The target is the tail terminator from Caudoviricetes.

Target sequence: MTVSTIATGIAILQPHYPGVGIGTRFPNDPDPAVPRPDRFIRLSRAGGDRDPALDHPRIIVEFLDIDEVRGELDCYRGYDILAAAGGGGPYAGAWVTGWEGNTIAQFDDPDLPSHTRWQFSGHLHILTRS

Starting antibody Fv, numbered sequentially along each chain: VH: EVQLVESGGGLVQPGGSLRLSCAASEFNFDYKLMSWVRQAPGKGLEWVSVIIPKRLISYADSVKGRFTISRDNSKNTLYLQMNSLRAEDTGVYYCARALAFALAYWGQGTLVTVSS VL: DIQMTQSPSSLSASVGDRVTITCQASQDISIYLNWYQQKPGKAPKLLIFDASRLQTGVPSRFSASGSGTDFTFTISSLQPEDIATYYCHQNDRLPLTFGQGTRLEIK

Predicted starting complex, target first:
């Protein structure tokens, strides 16, 4: 049974951000009729070389917000939620054994000047039981 | 299980300094948000400071410029350096491990008394 | 800074009573409101986070609800070991702020 890393990350985060969209794309990217949200959490698998340790998939988590202070605090909250998820589950069919987080930083998107972007990356340690 | 043990409290005169320590067991500090909270005798809880992995340090306004939070990950120890102490800094100082800024695990506290 | 106002400041109740404590935030804090119990001479203990979620090991007689600015904490059937001061605490933004506390006694 294959477990989606992104689905696991969303399942960990979503209960702590009620009413906030969490996904792989802004909802207005594929459908321009959908308004751009003021606040969105975007997850992706890290680019570059494939990680040979697939039990520790790498993700990027971006906190996009028109409110810079809220975006920053959302990012710190999300980092710690992921760090605390170890020994927990199931999250979308996965058990999480740990988190190894990297630098938290602000990297605004020049194509989205209305929003700040606070982000981090890290390795989500996942175990699936049949 | 997480255990937090504070030390370094004591009696000090106004204008003096103390360094509090908080030793943690059972977890690696590298990824954990840690905080100091204080309580004056007979009074409520007051947040003092937080340190977040990867670069956030923040303080309550009442202690900014006088207190410094730090940690030594190799010793799993959190510190609070308190300078220019005032009588209103008197209280029990708790170390806590925060989960998304909720204070989930607490030490037993160490008493700081600032008195002439 | 966000001001947190608890009501009442103190409360006496009998074993078995339903006890309700309220907490009001000066600004909208969404669900980012926590409840702590502090017994005399002890460190605080987290009971409830995210407005309504029980921390592991907390008895089911404790519950809470609310969002935005108005929050409620309830003990459905008071037990003798529930003598404590109860604090609400917002973690929506820095500085973190606590309510002034509610001292609960048994009649």
């Amino acid at each position: 049974m294959t477990v989606s890393t992104i689905a696991t990350g969303i399942a960990i985060l979503q209960p702590h951000y009620p009413g906030v969209g969490i996904g792989t794309r802004f909802p207005n990217d594929p459908d321009p009729a959908v308004p751009r949200p003021d606040r969105f959490i975007r997850l992706s698998r890290a680019g570059g070389d494939r990680d040979p340790a697939l039990d520790h998939p790498r993700i990027i988590v971006e906190f996009l917000d028109i409110d810079e202070v809220r975006g920053e605090l959302d990012c710190y909250r999300g980092y710690d939620i992921l760090a605390a998820a170890g020994g927990g589950g199931p999250y979308a069919g996965a058990w999480v054994t740990g988190w190894e987080g990297n630098t938290i930083a602000q990297f605004d998107d020049p194509d989205l000047p209305s929003h700040t972007r606070w982000q981090f990356s890290g390795h989500l340690h996942i175990l699936t039981r049949s | 299980e997480v255990q937090l043990v504070e030390s370094g409290g004591g009696l000090v005169q106004p204008g003096g300094s103390l360094r509090l320590s908080c030793a943690a067991s059972e977890f690696n500090f590298d990824y954990k948000l840690m905080s100091w909270v204080r309580q004056a005798p007979g009074k409520g809880l007051e947040w003092v400071s937080v340190i977040i992995p990867k670069r956030l340090i923040s303080y309550a306004d009442s202690v900014k410029g006088r207190f410094t939070i730090s940690r030594d990950n190799s010793k799993n120890t959190l510190y609070l350096q308190m300078n220019s102490l005032r009588a209103e800094d008197t209280g029990v100082y708790y170390c806590a491990r925060a989960l998304a800024f909720a204070l989930a695990y607490w030490g037993q506290g160490t008493l700081v008394t600032v008195s002439s | 800074d966000i001001q947190m106002t608890q009501s009442p400041s103190s409360l006496s109740a009998s074993v078995g009573d339903r006890v309700t404590i309220t907490c009001q935030a000066s600004q909208d804090i969404s669900i980012y409101l926590n409840w702590y119990q502090q017994k005399p001479g002890k460190a605080p203990k987290l009971l409830i986070f995210d407005a309504s979620r029980l921390q592991t090991g907390v008895p089911s007689r404790f519950s809470a609800s609310g969002s935005g600015t108005d929050f409620t904490f309830t003990i459905s059937s008071l037990q003798p070991e529930d003598i404590a001061t109860y604090y609400c605490h917002q973690n929506d933004r820095l500085p973190l702020t606590f309510g002034q506390g509610t001292r609960l006694e048994i009649k």

Every structure and every effect on binding described here comes from computation, not from an experiment.

The first trial combines heavy p.Pro53Phe, p.Lys54His and p.Ala100Gln with light p.Ile31Tyr. Heavy Pro53 and Lys54 make no steady contact, while heavy Ala100 lies against target Arg77 and Ile81 and hydrogen-bonds to Asp80 through its backbone. Light Ile31 rests on target Pro18. Predicted affinity is far lower, so the starting design remains the current lead. No reliable binding pose emerges; the bulkier side chains may crowd the interface.

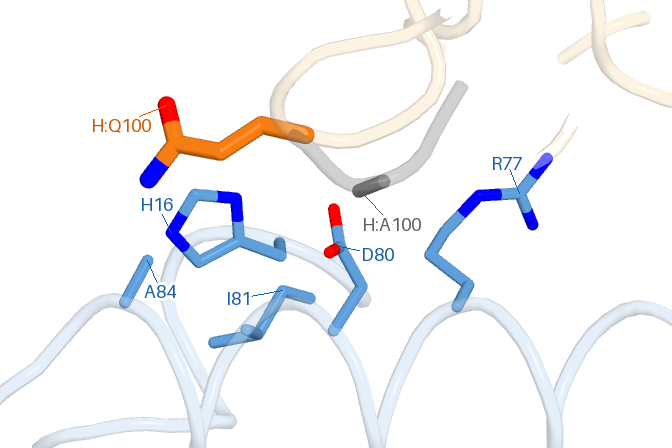
Heavy p.Ala100Gln near target Arg77, Asp80 and Ile81, with the old side chain gray, the new one orange and target residues blue. Each close-up shows one of several predicted models, with close polar atoms joined by dashes; a bond that most other predictions lack is treated as absent in the text.

Next come heavy p.Lys54Arg and light p.Ser30Arg, p.Arg53Asp and p.Leu94Ile. Heavy Lys54 is free of the target. Light Ser30 grazes target Pro18, light Arg53 brushes Pro15 and His16, and light Leu94 meets Leu73. The modelled interaction gets much weaker. The variant cannot be placed with confidence, so no contacts explain the loss.

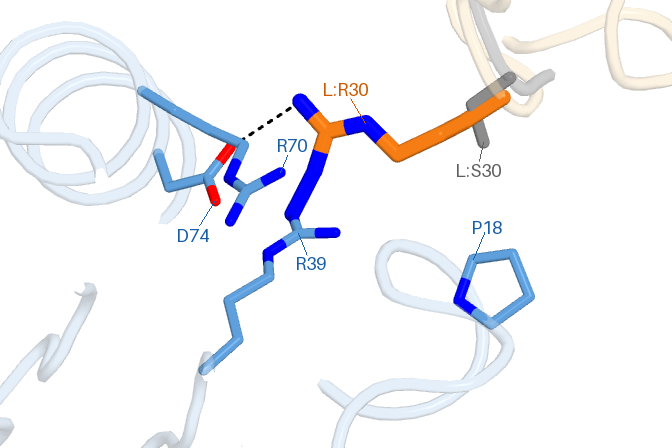
Light p.Ser30Arg with target Pro18, Arg39, Arg70 and Asp74.

Trial three pairs heavy p.Pro53Ser, at a position without steady contact, with heavy p.Phe101Trp, where the ring sits against target Tyr76 and Arg77. This variant is expected to be a stronger binder and becomes the current lead. Heavy Ser53 touches and hydrogen-bonds to target Tyr76. Heavy Trp101 adds target Leu73 and a backbone hydrogen bond to Asp80, while heavy Tyr31 gains target Tyr76 and Ile104, hydrogen-bonding to the latter's backbone. A closer fit around the target helix probably helps, though neither mutation is tested alone.

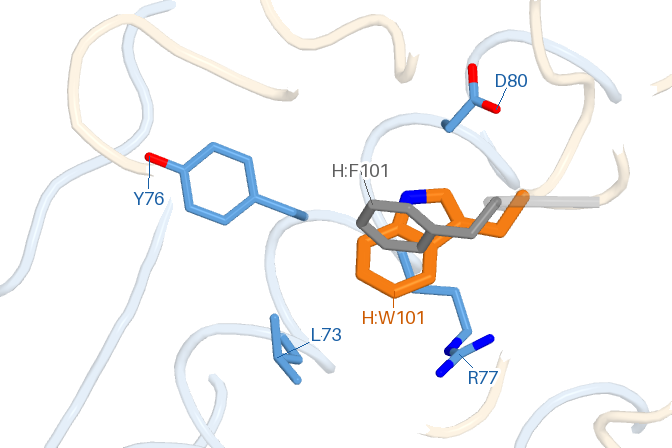
Heavy p.Phe101Trp with target Leu73, Tyr76, Arg77 and Asp80.

Now we try heavy p.Ala100Val and p.Trp101Phe. Both original residues hydrogen-bond to target Asp80 through their backbones; the alanine also touches Ile81, and the tryptophan covers Leu73, Tyr76 and Arg77. Predicted affinity is about the same, and the lead stands. Valine keeps alanine's contacts, while phenylalanine gives up target Leu73 and Asp80. Its ring still covers Tyr76 and Arg77, which may be enough.

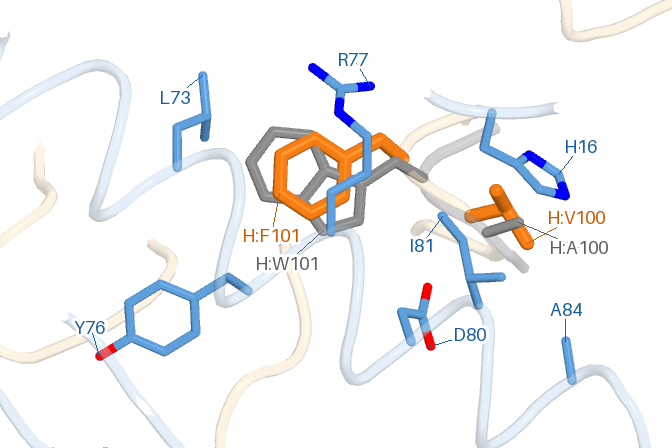
Heavy p.Trp101Phe and p.Ala100Val with target Leu73, Tyr76, Arg77, Asp80 and Ile81.

Trial five brings heavy p.Leu56Asp and light p.Ser30His, p.Ile31Ser and p.Tyr32Glu. Heavy Leu56 contacts target Glu72, Leu73 and Tyr76. Light Ile31 and, faintly, Ser30 touch target Pro18, while light Tyr32 leans on Arg77 and hydrogen-bonds to the His16 backbone. The set is predicted to destabilize the complex severely, and yields no dependable pose. Plausibly, polar replacements remove useful packing, and the aspartate is repelled by target Glu72.

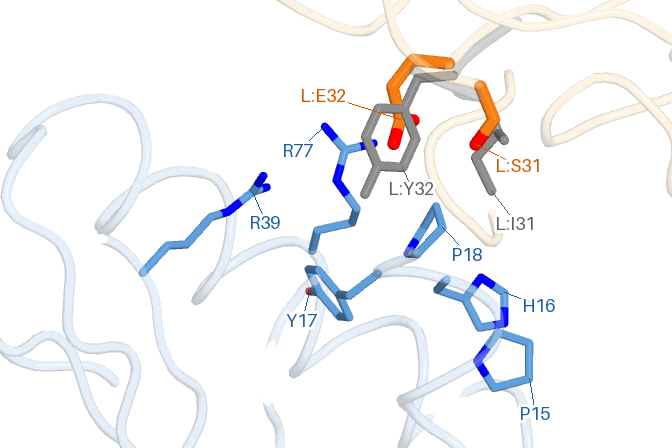
Light p.Tyr32Glu and p.Ile31Ser, overlaid on the lead's pose, with target His16, Pro18 and Arg77.

We turn to heavy p.Tyr31Asn and p.Ser53Leu. The tyrosine spans target Tyr76, Tyr79, Thr103 and Ile104, with its hydrogen bond to the Ile104 backbone, and the serine hydrogen-bonds to Tyr76. Together the mutations are expected to hurt badly. Asparagine retains only target Tyr79; leucine reaches Tyr76 and Ile104 but has no hydroxyl to offer. Its added nonpolar contact seems a poor exchange for the ring and the hydrogen bonds.

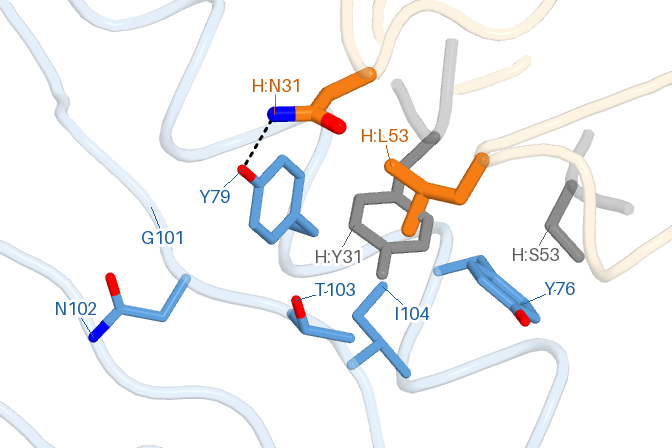
Heavy p.Tyr31Asn and p.Ser53Leu with target Tyr76, Tyr79, Thr103 and Ile104.

Trial seven takes heavy p.Tyr31Phe, p.Ile52Leu and p.Ala100Val with light p.Arg53Phe. Heavy Tyr31 bridges the target helix and the Ile104 loop, heavy Ile52 touches Tyr76, and heavy Ala100 meets Asp80 and Ile81. Light Arg53 skims target Pro15 and His16. The modelled interaction gets weaker. Heavy Leu52 and Val100 keep their partners and light Phe53 settles against target His16, but heavy Phe31 loses Tyr79 and Ile104, and heavy Ser53 and Leu56 leave Tyr76. The missing hydroxyl may contribute, as may the reshaped neighbourhood of target Tyr76.

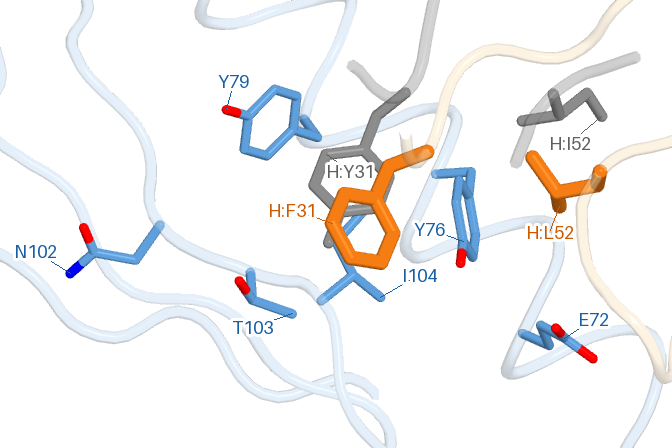
Heavy p.Tyr31Phe and p.Ile52Leu with target Tyr76, Tyr79, Thr103 and Ile104.

Then come heavy p.Lys32Arg, p.Arg55Lys and p.Trp101Phe with light p.Gln55His. Of the old residues, only heavy Trp101 steadily engages the target, at Leu73, Tyr76, Arg77 and Asp80. Predicted affinity is higher, and this becomes the current lead. Heavy Arg32 forms a salt bridge with target Asp80, heavy Phe101 preserves the tryptophan's contacts, and position 55 stays clear of the target in both chains. Heavy Tyr31 loses its hydrogen bond. The salt bridge is the likeliest source of the gain, perhaps through arginine's longer reach, but it is not isolated.

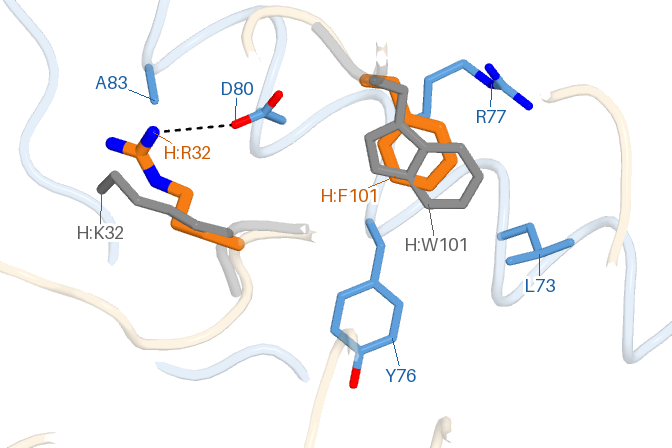
Heavy p.Trp101Phe and p.Lys32Arg with target Leu73, Tyr76, Arg77 and Asp80.

Trial nine makes heavy p.Tyr31Trp, p.Leu56Phe, p.Leu99Phe and p.Phe101Tyr. The old residues contact, respectively, the target patch from Tyr76 to Ile104, Glu72 and Tyr76, Ala84, and the helix from Leu73 to Asp80. This is expected to be a far weaker binder. Heavy Phe56 and Phe99 find new partners, but heavy Trp31 only grazes target Tyr76, heavy Tyr101 keeps only Leu73, and heavy Ser53 lets go of Tyr76. Enlarging all four probably spoils the fit.

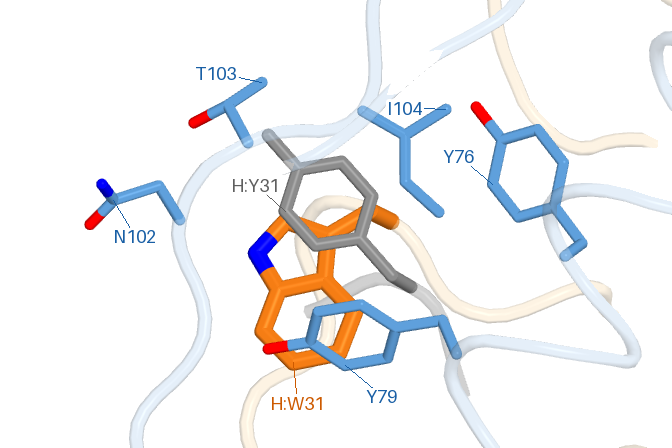
Heavy p.Tyr31Trp with target Tyr76, Tyr79, Thr103 and Ile104.

Next are heavy p.Arg32Asn and p.Leu56His with light p.Asp50Thr and p.Arg93Lys. Heavy Arg32 pairs with target Asp80, and heavy Leu56 lies along Glu72 and Tyr76. Light Asp50 hydrogen-bonds to target His16, and light Arg93 brushes Leu73. Predicted affinity is much lower. With no trustworthy pose to inspect, we can only suspect the removal of the charged partners for target Asp80 and His16.

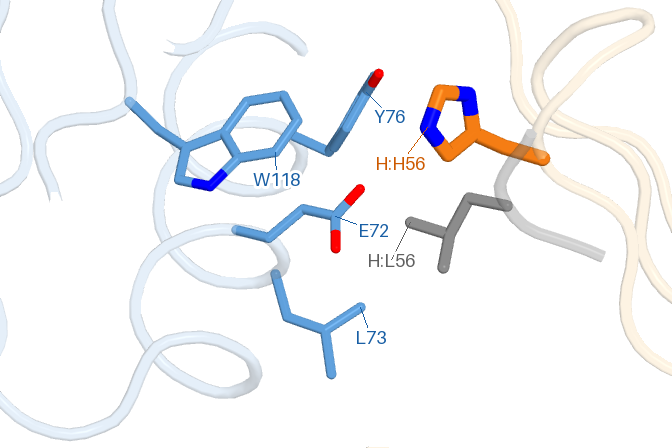
Heavy p.Leu56His, overlaid on the lead's pose, with target Glu72, Leu73 and Tyr76.

Trial eleven combines heavy p.Arg32Lys and p.Phe101Thr with light p.Tyr32Lys and p.Arg53Glu. Heavy Arg32 supplies the salt bridge, heavy Phe101 and light Tyr32 both contact target Arg77, and light Arg53 skims Pro15 and His16. The combination is predicted to destabilize the complex greatly. Its pose is uncertain, but stripping both rings from target Arg77 and putting a positive charge nearby is a plausible cause.

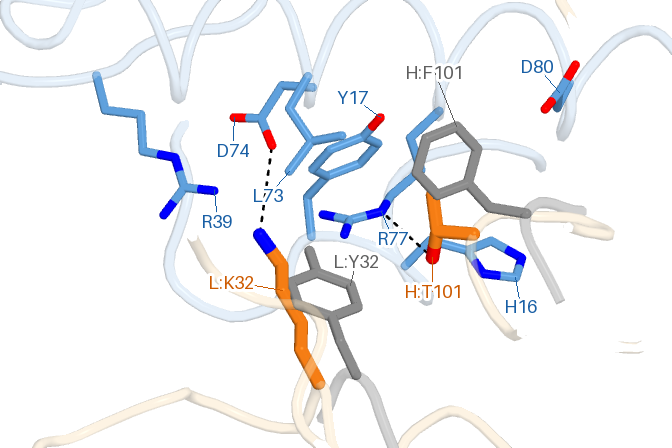
Heavy p.Phe101Thr and light p.Tyr32Lys with target His16, Leu73, Arg77 and Asp80.

Now take heavy p.Leu99Asn with light p.Ile31Asn, p.Asn91Gln and p.Asp92Trp. Heavy Leu99 touches target Ala84, and light Ile31 meets His16 and Pro18. The light Asn91 backbone hydrogen-bonds to target Arg77, while light Asp92 lightly contacts Leu73 and Arg77. The modelled interaction gets far weaker, with no convincing pose. The asparagines may sacrifice nonpolar packing, and the tryptophan may not fit.

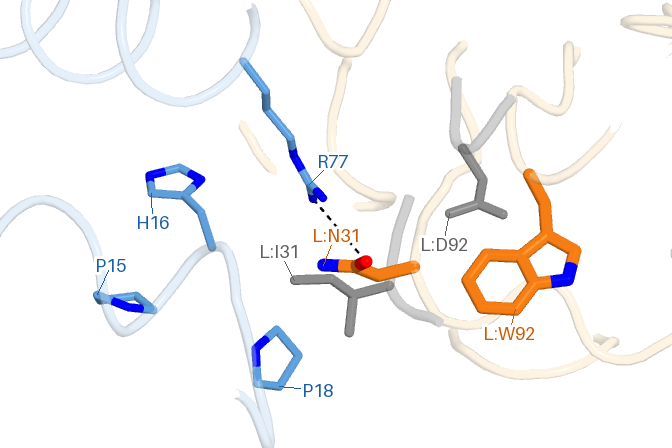
Light p.Ile31Asn and p.Asp92Trp with target Pro15, His16, Pro18 and Arg77.

Trial thirteen pairs heavy p.Met34Leu, where there is no steady contact, with heavy p.Ala100Val, where the backbone hydrogen-bonds to target Asp80. Predicted affinity hardly changes, and the lead is kept. Heavy Ser53 loses its hydrogen bond and heavy Leu56 shifts from target Tyr76 to Leu73. The Asp80 bond survives, presumably because it does not use the side chain.

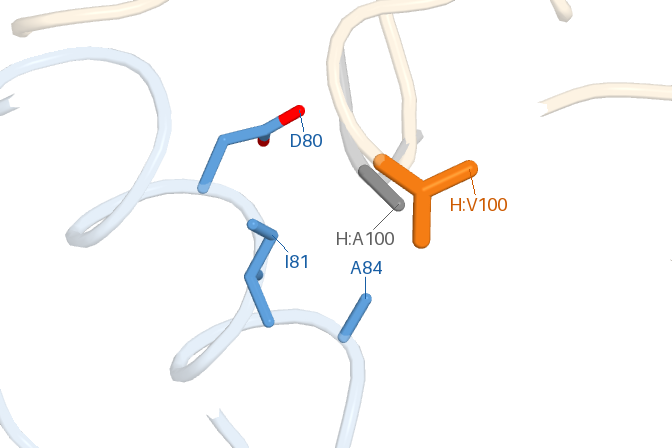
Heavy p.Ala100Val with target Asp80, Ile81 and Ala84.

In trial fourteen, heavy p.Ala100Val accompanies light p.Arg93Glu. The alanine has its backbone bond to target Asp80, and the arginine grazes Leu73. This pair is expected to hurt. The contacts are unchanged and do not explain why. Since the valine was tolerated in the previous trial, suspicion falls on the charge reversal.

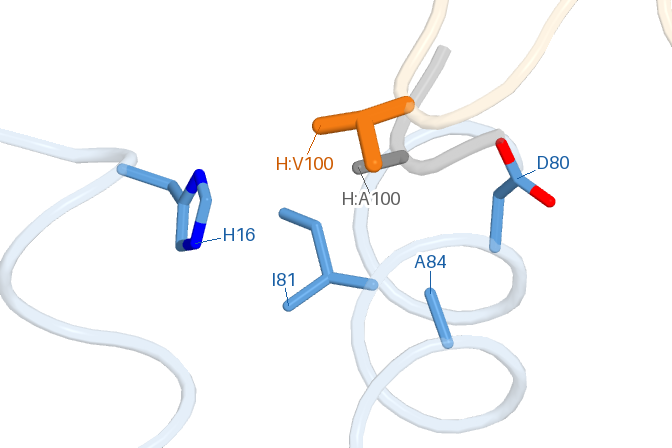
Heavy p.Ala100Val with target His16, Asp80, Ile81 and Ala84.

The best design overall is that of trial eight, carrying heavy p.Lys32Arg, p.Pro53Ser and p.Arg55Lys and light p.Gln55His, with heavy position 101 back at phenylalanine. Its predicted affinity is far higher than at the start, although the modelled interface is only moderately certain.

Final sequence: VH: EVQLVESGGGLVQPGGSLRLSCAASEFNFDYRLMSWVRQAPGKGLEWVSVIISKKLISYADSVKGRFTISRDNSKNTLYLQMNSLRAEDTGVYYCARALAFALAYWGQGTLVTVSS VL: DIQMTQSPSSLSASVGDRVTITCQASQDISIYLNWYQQKPGKAPKLLIFDASRLHTGVPSRFSASGSGTDFTFTISSLQPEDIATYYCHQNDRLPLTFGQGTRLEIK

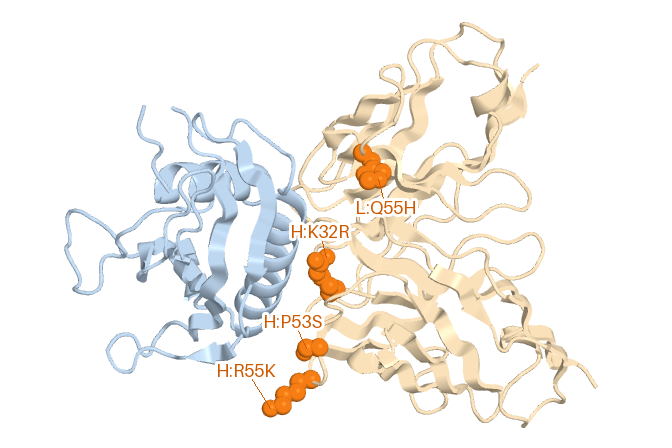
The final complex, with the target pale blue, the binder pale orange and side chains that differ from the start as orange spheres.

So what does this target want? The predictions favor a binder that covers its helix from Glu72 to Ala84. That means phenylalanine or tryptophan at heavy 101 against target Leu73, Tyr76 and Arg77, and tyrosine at heavy 31 reaching across to the Ile104 loop. Around target Tyr76, they favor serine at heavy 53 and aliphatic side chains at heavy 52 and 56. Target Asp80 takes arginine at heavy 32 and backbone bonds from heavy 100 and 101, with alanine sufficient at 100 and heavy Leu99 covering Ala84. Light Ile31, Tyr32, Asp50 and the Asn91 backbone hold target His16, Pro18 and Arg77.

The predictions disfavor making the nonpolar contacts polar, enlarging several contact residues at once, replacing heavy Tyr31, and probably an acid at light 93. Because every trial changes several residues, these preferences remain inferences.